# Side-chain replacements in a nanobody against a bacterial nucleotidyl transferase domain

A helix-borne phenylalanine marks the site addressed here on a bacterial polymerase nucleotidyl transferase domain-containing protein. Around it lies a mostly hydrophobic surface, bordered by acidic side chains. All structures and binding effects below are computed, and none is an experimental finding.

Target sequence: MAAEKTKLIKTIDKFIKETNKRFAIKRVVLFGSFVDGRYKKYSDIDLAVVSDGFKNMNYFDRLVALGTIAWKTKTTEIEALGFTEKEYKKADDMDILGEIKKNGKIIYENTALYRRNKDSAK

Starting nanobody: EVQLVESGGGLVQAGGSLRLFCAASGFTVSHYPMAWLRQAPGKRREWVALILTSGYTFYADSVKDRFTISRDNAKNTVSLQMNSLKPEDTAIYFCARAGYEEDTLWGQGTQVTVSS

Backbone model:
């Protein structure tokens, strides 16, 4: 349990650090079986990445871009999907966003930094 | 020898239904995010539906509530049920295994034509 949590934190930190270089992250939400304690040794880590850097990308292209980051950081157990802030706030239209808002855990949030640094990559 | 082979395309009248199938060989479909995309003549390829390894599904606004992506792990297939078809759904439909940039795998495509 403690060793698994430490590995999880390190994995997510590596991914978030690299992702922030390309997409200014507003928040990251952990969801799915990992949140509710049904975590298995081989389960994917499900992340929702909220950033307005996705505003001109469809969901498939976001998945591929985030998958590329996971590959580069050797964190391929992460399955991350990107949302804009507007999409995240309108969650009623999607079953996955409903799951995220009901059962997800915000594990990263950078509201103040996002506002001050929106004209530069982080 | 990884491969995706689509089937089930054809001609159908508006309001009708079709079911597309994507057979995978050389890998297990439940281990990767899988998607359907489509390309109409003279248009850019657009994403239609996505199923994550966790089983959660996503749909483009234009097909929401009409199309359903699913997978059959026993047969190693992904399918797209298309209901209430419209002429604007006319396109070549592609199955894809999402990966990092160069590792994304595509099928050959199957034509869907919806007549009015």
């Amino acid at each position: 349990m403690a060793a698994e949590k430490t590995k999880l934190i390190k994995t997510i930190d590596k991914f978030i650090k690299e992702t922030n270089k390309r997409f200014a992250i507003k928040r990251v939400v952990l969801f799915g079986s990992f949140v509710d304690g049904r975590y298995k040794k081989y389960s994917d880590i499900d992340l929702a990445v909220v950033s307005d850097g996705f505003k001109n990308m469809n969901y498939f292209d976001r998945l591929v871009a985030l998958g590329t980051i996971a590959w580069k950081t050797k964190t391929t157990e992460i399955e991350a999907l990107g949302f804009t802030e507007k999409e995240y706030k309108k969650a009623d239209d999607m079953d996955i966003l409903g799951e995220i808002k009901k059962n997800g855990k915000i594990i990263y949030e950078n509201t103040a930094l996002y506002r001050r640094n929106k004209d530069s990559a982080k | 020898e990884v491969q995706l082979v689509e089937s089930g395309g054809g001609l159908v009248q508006a309001g009708g239904s079709l079911r597309l199938f994507c057979a995978a060989s050389g890998f297990t479909v439940s281990h990767y995010p899988m998607a359907w995309l489509r390309q109409a003549p003279g248009k850019r390829r657009e994403w239609v539906a996505l199923i994550l390894t966790s089983g959660y599904t996503f749909y483009a606004d234009s097909v929401k509530d009409r199309f359903t992506i699913s997978r059959d792990n026993a047969k190693n297939t992904v399918s797209l049920q298309m209901n209430s078809l419209k002429p604007e759904d006319t396109a070549i439909y592609f199955c894809a295994r999402a990966g990092y940039e160069e590792d994304t795998l595509w099928g050959q495509g199957t034509q869907v034509t919806v007549s009015s």

Numbering is sequential along each chain and follows no antibody scheme. The phenylalanine, target Phe60, is initially enclosed by the binder's Ala35, Leu37, Trp47, Ala96 and Trp106. CDR2 reaches from target Leu63 toward Glu79 and Ile96, while Tyr100 in CDR3 rests on target Thr68 and Trp71. Each mutant carries replacements in the binder and is built from, and compared with, the incumbent, the best design so far.

## 1. Tyr56Gly/Phe58Leu

This CDR2 mutant performs about as well as the incumbent in silico and is not retained. Tyr56 lies against target Ile96 and Glu99, whereas glycine only grazes Ile96. Leu58 keeps the phenylalanine's contacts with target Tyr59, Leu81, Met94 and Ile96, but not Phe83. The two effects may be small or may cancel.

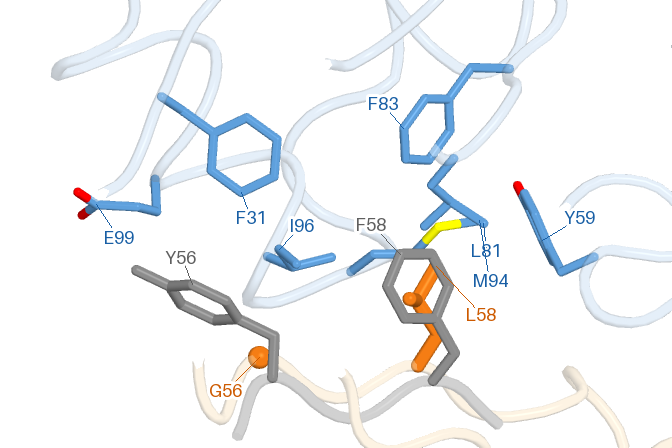
Tyr56Gly/Phe58Leu near target Tyr59, Leu81 and Ile96, with old side chains gray, new ones orange and target residues blue. Each close-up shows one of several predicted models, with close polar atoms joined by dashes; the text counts only contacts that most of the models share.

## 2. Leu50Asp/Ser54Thr

Leu50Asp/Ser54Thr is strongly disfavored by the calculation, which finds no reliable binding mode. In CDR2, Leu50 sits against target Leu63, and Ser54 brushes target Asp46 and Glu79. Burying a carboxylate against leucine is a plausible cause, although the threonine is not tested separately.

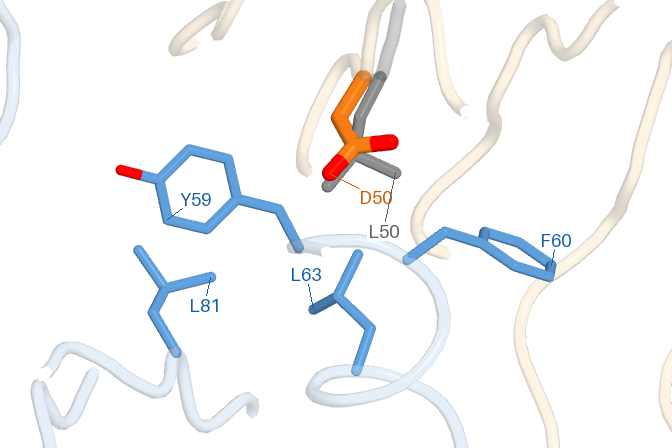
Leu50Asp with target Tyr59, Phe60, Leu63 and Leu81.

## 3. Gly99Gln/Thr104Asp

The prediction is essentially unchanged by this CDR3 pair, and the incumbent stays. Gly99 skims target Val64; glutamine extends to Leu63, Gly67 and Thr68, but just as lightly. Asp104 gives up threonine's faint contact with target Phe60 and Val64, so little appears to be gained or lost.

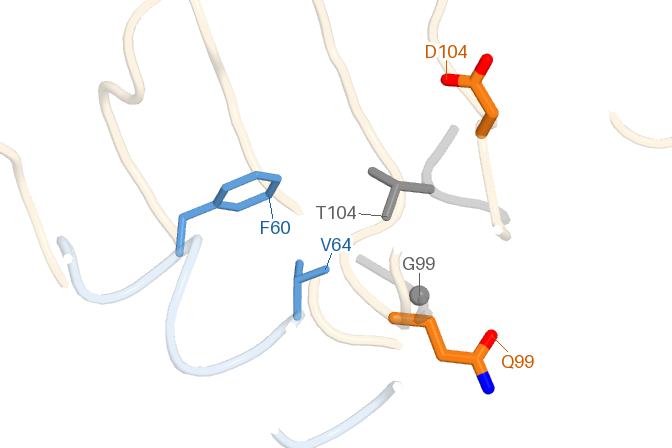
Gly99Gln/Thr104Asp with target Phe60 and Val64.

## 4. Thr53His/Phe58Trp

By the model, this mutant is far less likely to bind. Thr53 hydrogen-bonds to target Glu79 through both side chain and backbone; histidine loses those bonds and forms one to target Asp44. Trp58, though larger than phenylalanine, loses target Leu81 and Met94. Either CDR2 replacement could be responsible.

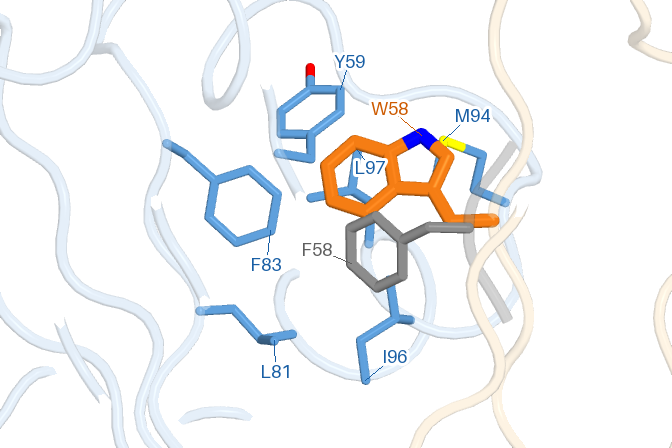
Phe58Trp among target Tyr59, Leu81, Phe83, Met94 and Ile96.

## 5. Ser54Asp/Tyr56Ser

Ser54Asp/Tyr56Ser comes out far behind in the prediction and cannot be docked with confidence. Aspartate would put a negative charge beside target Asp46 and Glu79, and serine removes the ring that covers target Ile96 and Glu99. Repulsion and lost packing may both contribute.

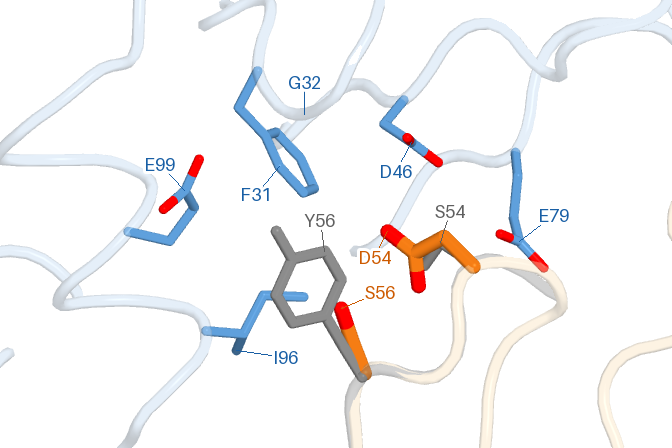
Ser54Asp/Tyr56Ser laid onto the incumbent's pose, near target Asp46, Glu79, Ile96 and Glu99.

## 6. Phe58Leu

Alone, Phe58Leu outperforms the incumbent in silico and is carried forward. Leucine again retains target Tyr59, Leu81, Met94 and Ile96 while releasing Phe83. The contacts do not explain the gain, though a smaller aliphatic group may fit the pocket more easily. In mutant 1, Tyr56Gly apparently offsets this benefit.

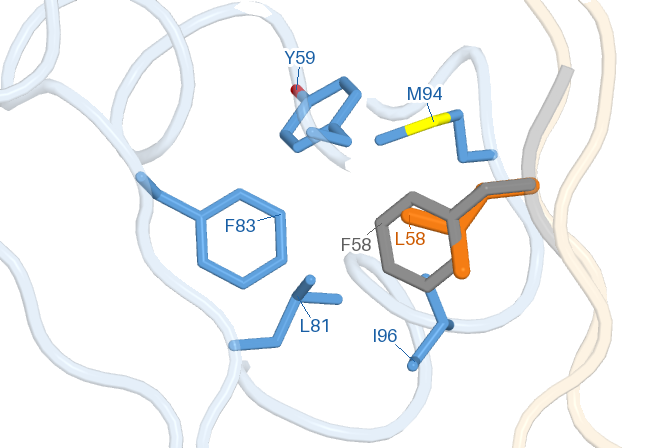
Phe58Leu with target Tyr59, Leu81, Phe83, Met94 and Ile96.

## 7. Tyr56Ser

Tyr56Ser is predicted to weaken binding. In the new incumbent, the tyrosine spans target Phe31, Ile96 and Glu99, while serine reaches only Ile96. Together with the glycine result, this suggests that very small residues cover this patch poorly.

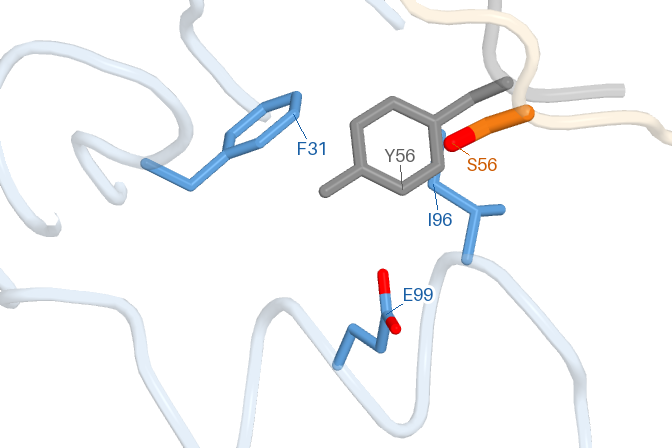
Tyr56Ser with target Phe31, Ile96 and Glu99.

## 8. Leu52Tyr

The calculation heavily disfavors Leu52Tyr and yields no dependable complex. Leu52 of CDR2 fits between target Leu63 and Glu79, where a long, rigid phenol ring probably lacks room.

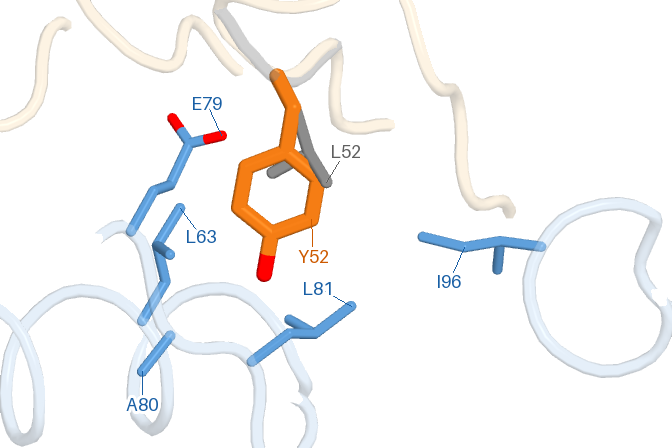
Leu52Tyr overlaid on the incumbent's pose, with target Leu63, Glu79 and Leu81.

## 9. Leu52Tyr/Thr53Asn

This pair also underperforms severely in silico, with its placement on the target uncertain. The incumbent's Thr53 hydrogen-bonds to target Asp44 and Glu79. Asparagine could donate similar bonds, but it does not rescue Tyr52, which is damaging enough alone to mask its effect.

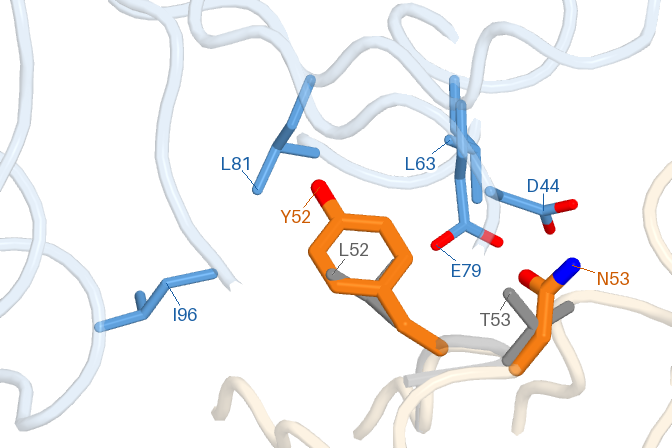
Leu52Tyr/Thr53Asn superimposed on the incumbent's pose, near target Asp44, Leu63 and Glu79.

## 10. Tyr56His

Tyr56His comes out level in the prediction and is not adopted. Histidine keeps target Ile96 but loses Phe31 and Glu99, and binder Thr53 loses its bond to target Asp44. Serine has the same lone partner yet fares worse, so ring bulk may matter in a way that contacts alone do not reveal.

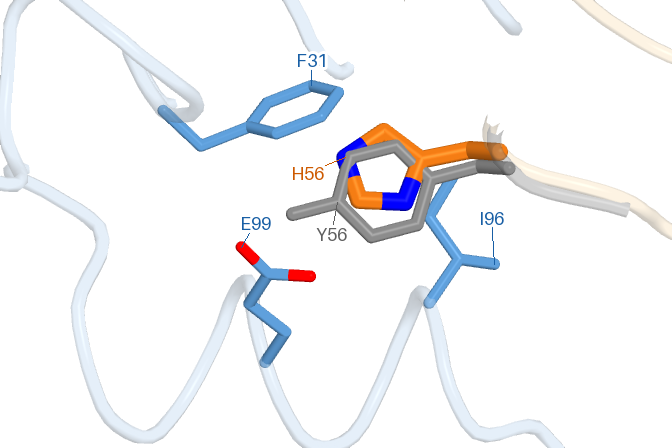
Tyr56His with target Phe31, Ile96 and Glu99.

## 11. Gly99Leu/Tyr100Val

By the model, this mutant is about as likely to bind as the incumbent, which stands. Leu99 only brushes target Val64, Gly67 and Thr68. Val100 preserves the tyrosine's packing against target Thr68 and Trp71, and binder Glu101 now meets target Val64. An aromatic residue at position 100 thus seems dispensable in this setting.

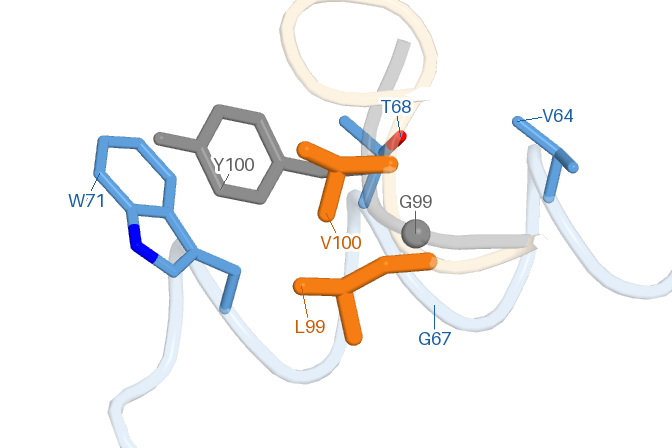
Gly99Leu/Tyr100Val with target Val64, Gly67, Thr68 and Trp71.

## 12. Ala98Val/Gly99Leu

The calculation shows no clear preference for this CDR3 pair, so it is set aside. Val98 adds target Leu63 to alanine's contact with Phe60, while Leu99 remains peripheral. Binder Leu52 loses target Leu63 and binder Tyr56 loses target Phe31, so packing may simply be redistributed.

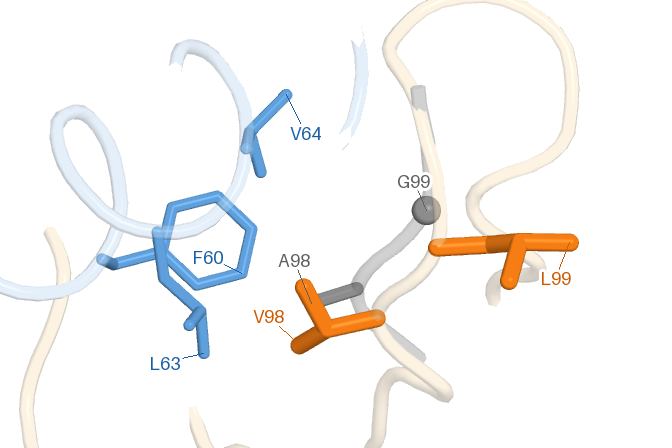
Ala98Val/Gly99Leu with target Phe60, Leu63 and Val64.

## 13. Thr53Asp

Thr53Asp underperforms in silico. The backbone bond to target Glu79 survives, but the hydroxyl's bonds to Asp44 and Glu79 give way to a carboxylate close to both and to Asp46. Binder Leu58 also loses target Met94. Exchanging a hydrogen-bond donor for a like charge probably explains the decline.

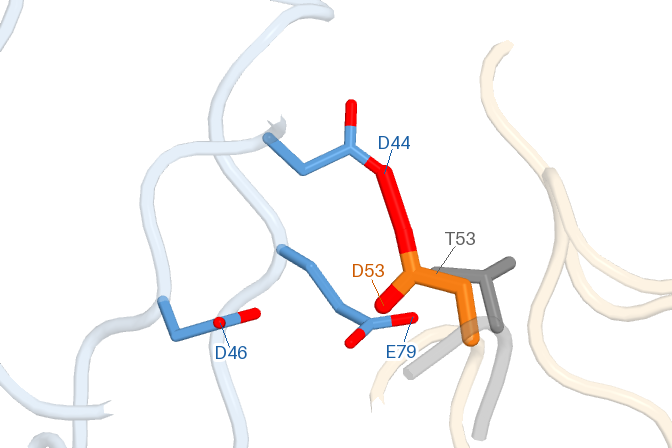
Thr53Asp beside target Asp44, Asp46 and Glu79.

## 14. Pro33Leu/Tyr100Arg

This mutant is predicted to weaken binding sharply. In CDR1, Leu33 keeps proline's contact with target Leu63 and adds Glu79; Arg100 holds target Trp71 but not Thr68. Binder Leu50 and Leu52 both lose target Leu63, Leu52 gains target Leu81, and Tyr56 loses target Glu99. The larger residue 33 may displace CDR2, though arginine could share the blame.

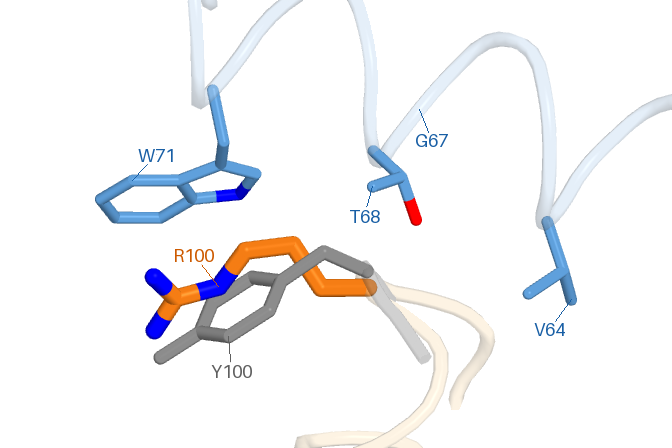
Tyr100Arg with target Val64, Gly67, Thr68 and Trp71.

## 15. Pro33Met/Tyr100Leu

Pro33Met/Tyr100Leu falls well behind in the prediction. Leu100 retains target Thr68 and Trp71, while Met33 adds target Glu79 to Leu63. Binder Leu52 again trades target Leu63 for Leu81. Because Val100 is tolerated in mutant 11, the loss of the compact proline is the likelier cause, although it is never isolated.

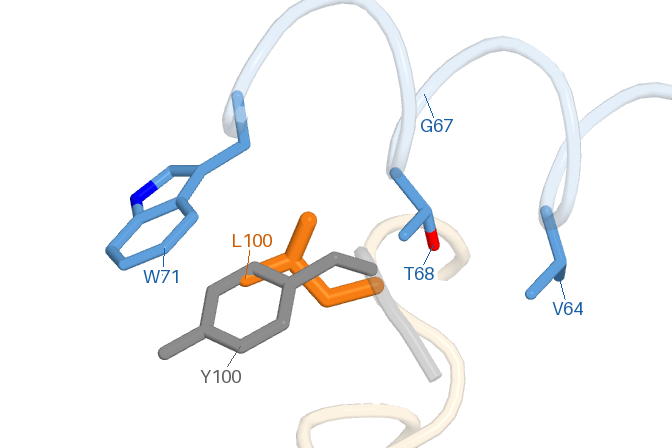
Tyr100Leu with target Val64, Gly67, Thr68 and Trp71.

## 16. Gly99Glu

Gly99Glu leaves predicted binding about the same and is not kept. Like glycine, glutamate merely grazes target Val64, so its charge probably stays exposed to solvent. Binder Thr53, Tyr56 and Leu58 lose target Asp44, Phe31 and Ile96, respectively, without evident cost.

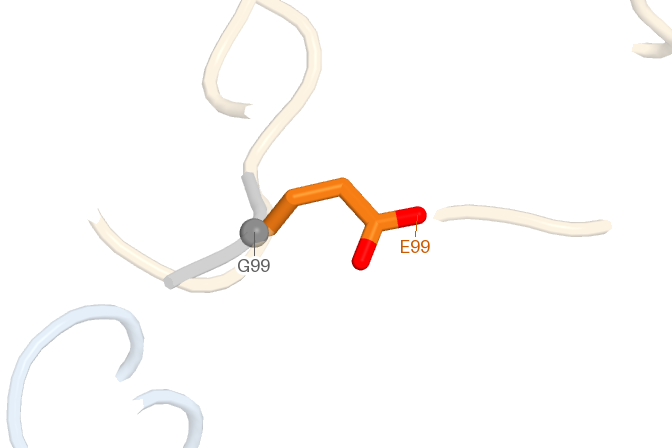
Gly99Glu, with no target residue close enough to be drawn.

## 17. Gly99Val/Thr104Ile

The calculation favors Gly99Val/Thr104Ile, which becomes the incumbent. Val99 trades a light touch on target Val64 for equally light ones on Gly67 and Thr68. Ile104 turns threonine's marginal contact with target Phe60 and Val64 into hydrophobic packing, while binder Leu58 loses target Met94. Isoleucine is the more plausible contributor, but neither replacement is tested alone.

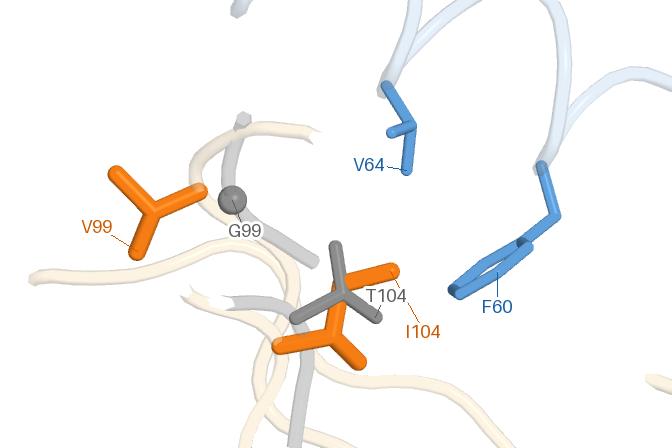
Gly99Val/Thr104Ile with target Phe60 and Val64.

## 18. Ser54Arg/Glu101Leu

Ser54Arg/Glu101Leu is predicted to strengthen binding, and both replacements are retained. Where serine only skims the acidic patch, Arg54 packs against target Gly32 and Asp46 and forms a salt bridge with the latter. In CDR3, Leu101 keeps the backbone hydrogen bond to target Thr68 and adds packing against Val64. Binder Leu52 loses target Glu79. Charge pairing and hydrophobic contact may both help, but their shares are unresolved.

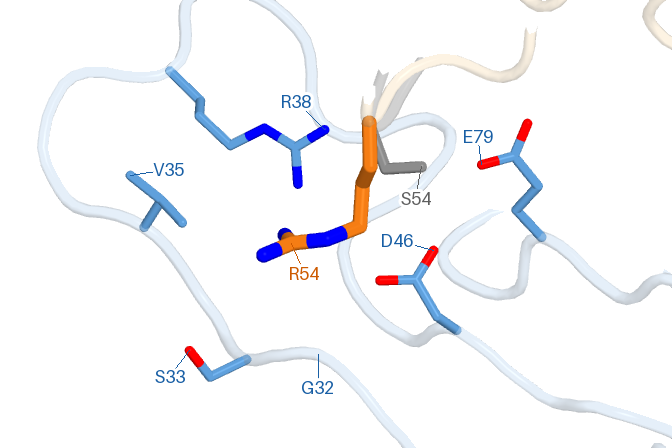
Ser54Arg with target Gly32, Ser33, Asp46 and Glu79.

## The best design and the preferences of the site

The best design carries Ser54Arg/Phe58Leu/Gly99Val/Glu101Leu/Thr104Ile. It far outperforms the starting nanobody in silico, and its interface is modelled with confidence.

Final nanobody: EVQLVESGGGLVQAGGSLRLFCAASGFTVSHYPMAWLRQAPGKRREWVALILTRGYTLYADSVKDRFTISRDNAKNTVSLQMNSLKPEDTAIYFCARAVYLEDILWGQGTQVTVSS

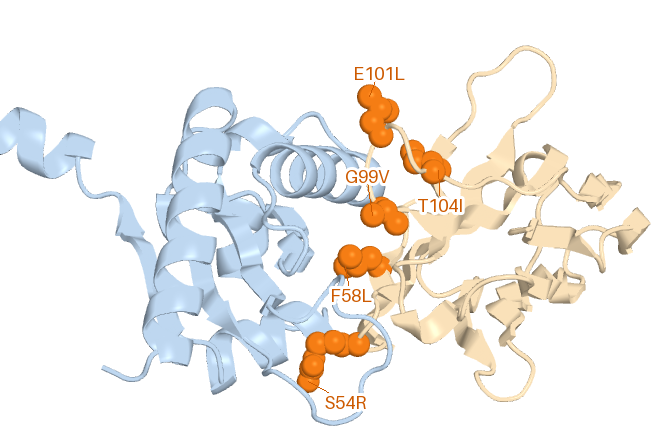
The final complex, with the target pale blue, the binder pale orange and side chains that differ from the start as orange spheres.

The predictions favor nonpolar cover for the target helix bearing Phe60, Leu63 and Val64. Binder Ala35, Leu37, Trp47, Ala98 and Ile104 surround Phe60; Pro33, Leu50 and Leu52 meet Leu63; and Leu101 joins Ile104 on Val64. Beside target Tyr59 and Leu81, leucine at binder position 58 is preferred to phenylalanine. A ring at 56 suits target Ile96, and tyrosine or valine at 100 suits target Thr68 and Trp71. Position 99 appears permissive.

For the target's acidic residues, the predictions favor donors and positive charge: binder Thr53 bonds to Glu79, Arg54 pairs with Asp46, and the unchanged framework Lys64 pairs with Asp93.

The calculations argue against aspartate at binder position 53, tyrosine at 52 and serine at 56. On the less direct evidence of paired replacements, they also discourage aspartate at 50 or 54, histidine at 53 combined with tryptophan at 58, and larger side chains in place of Pro33.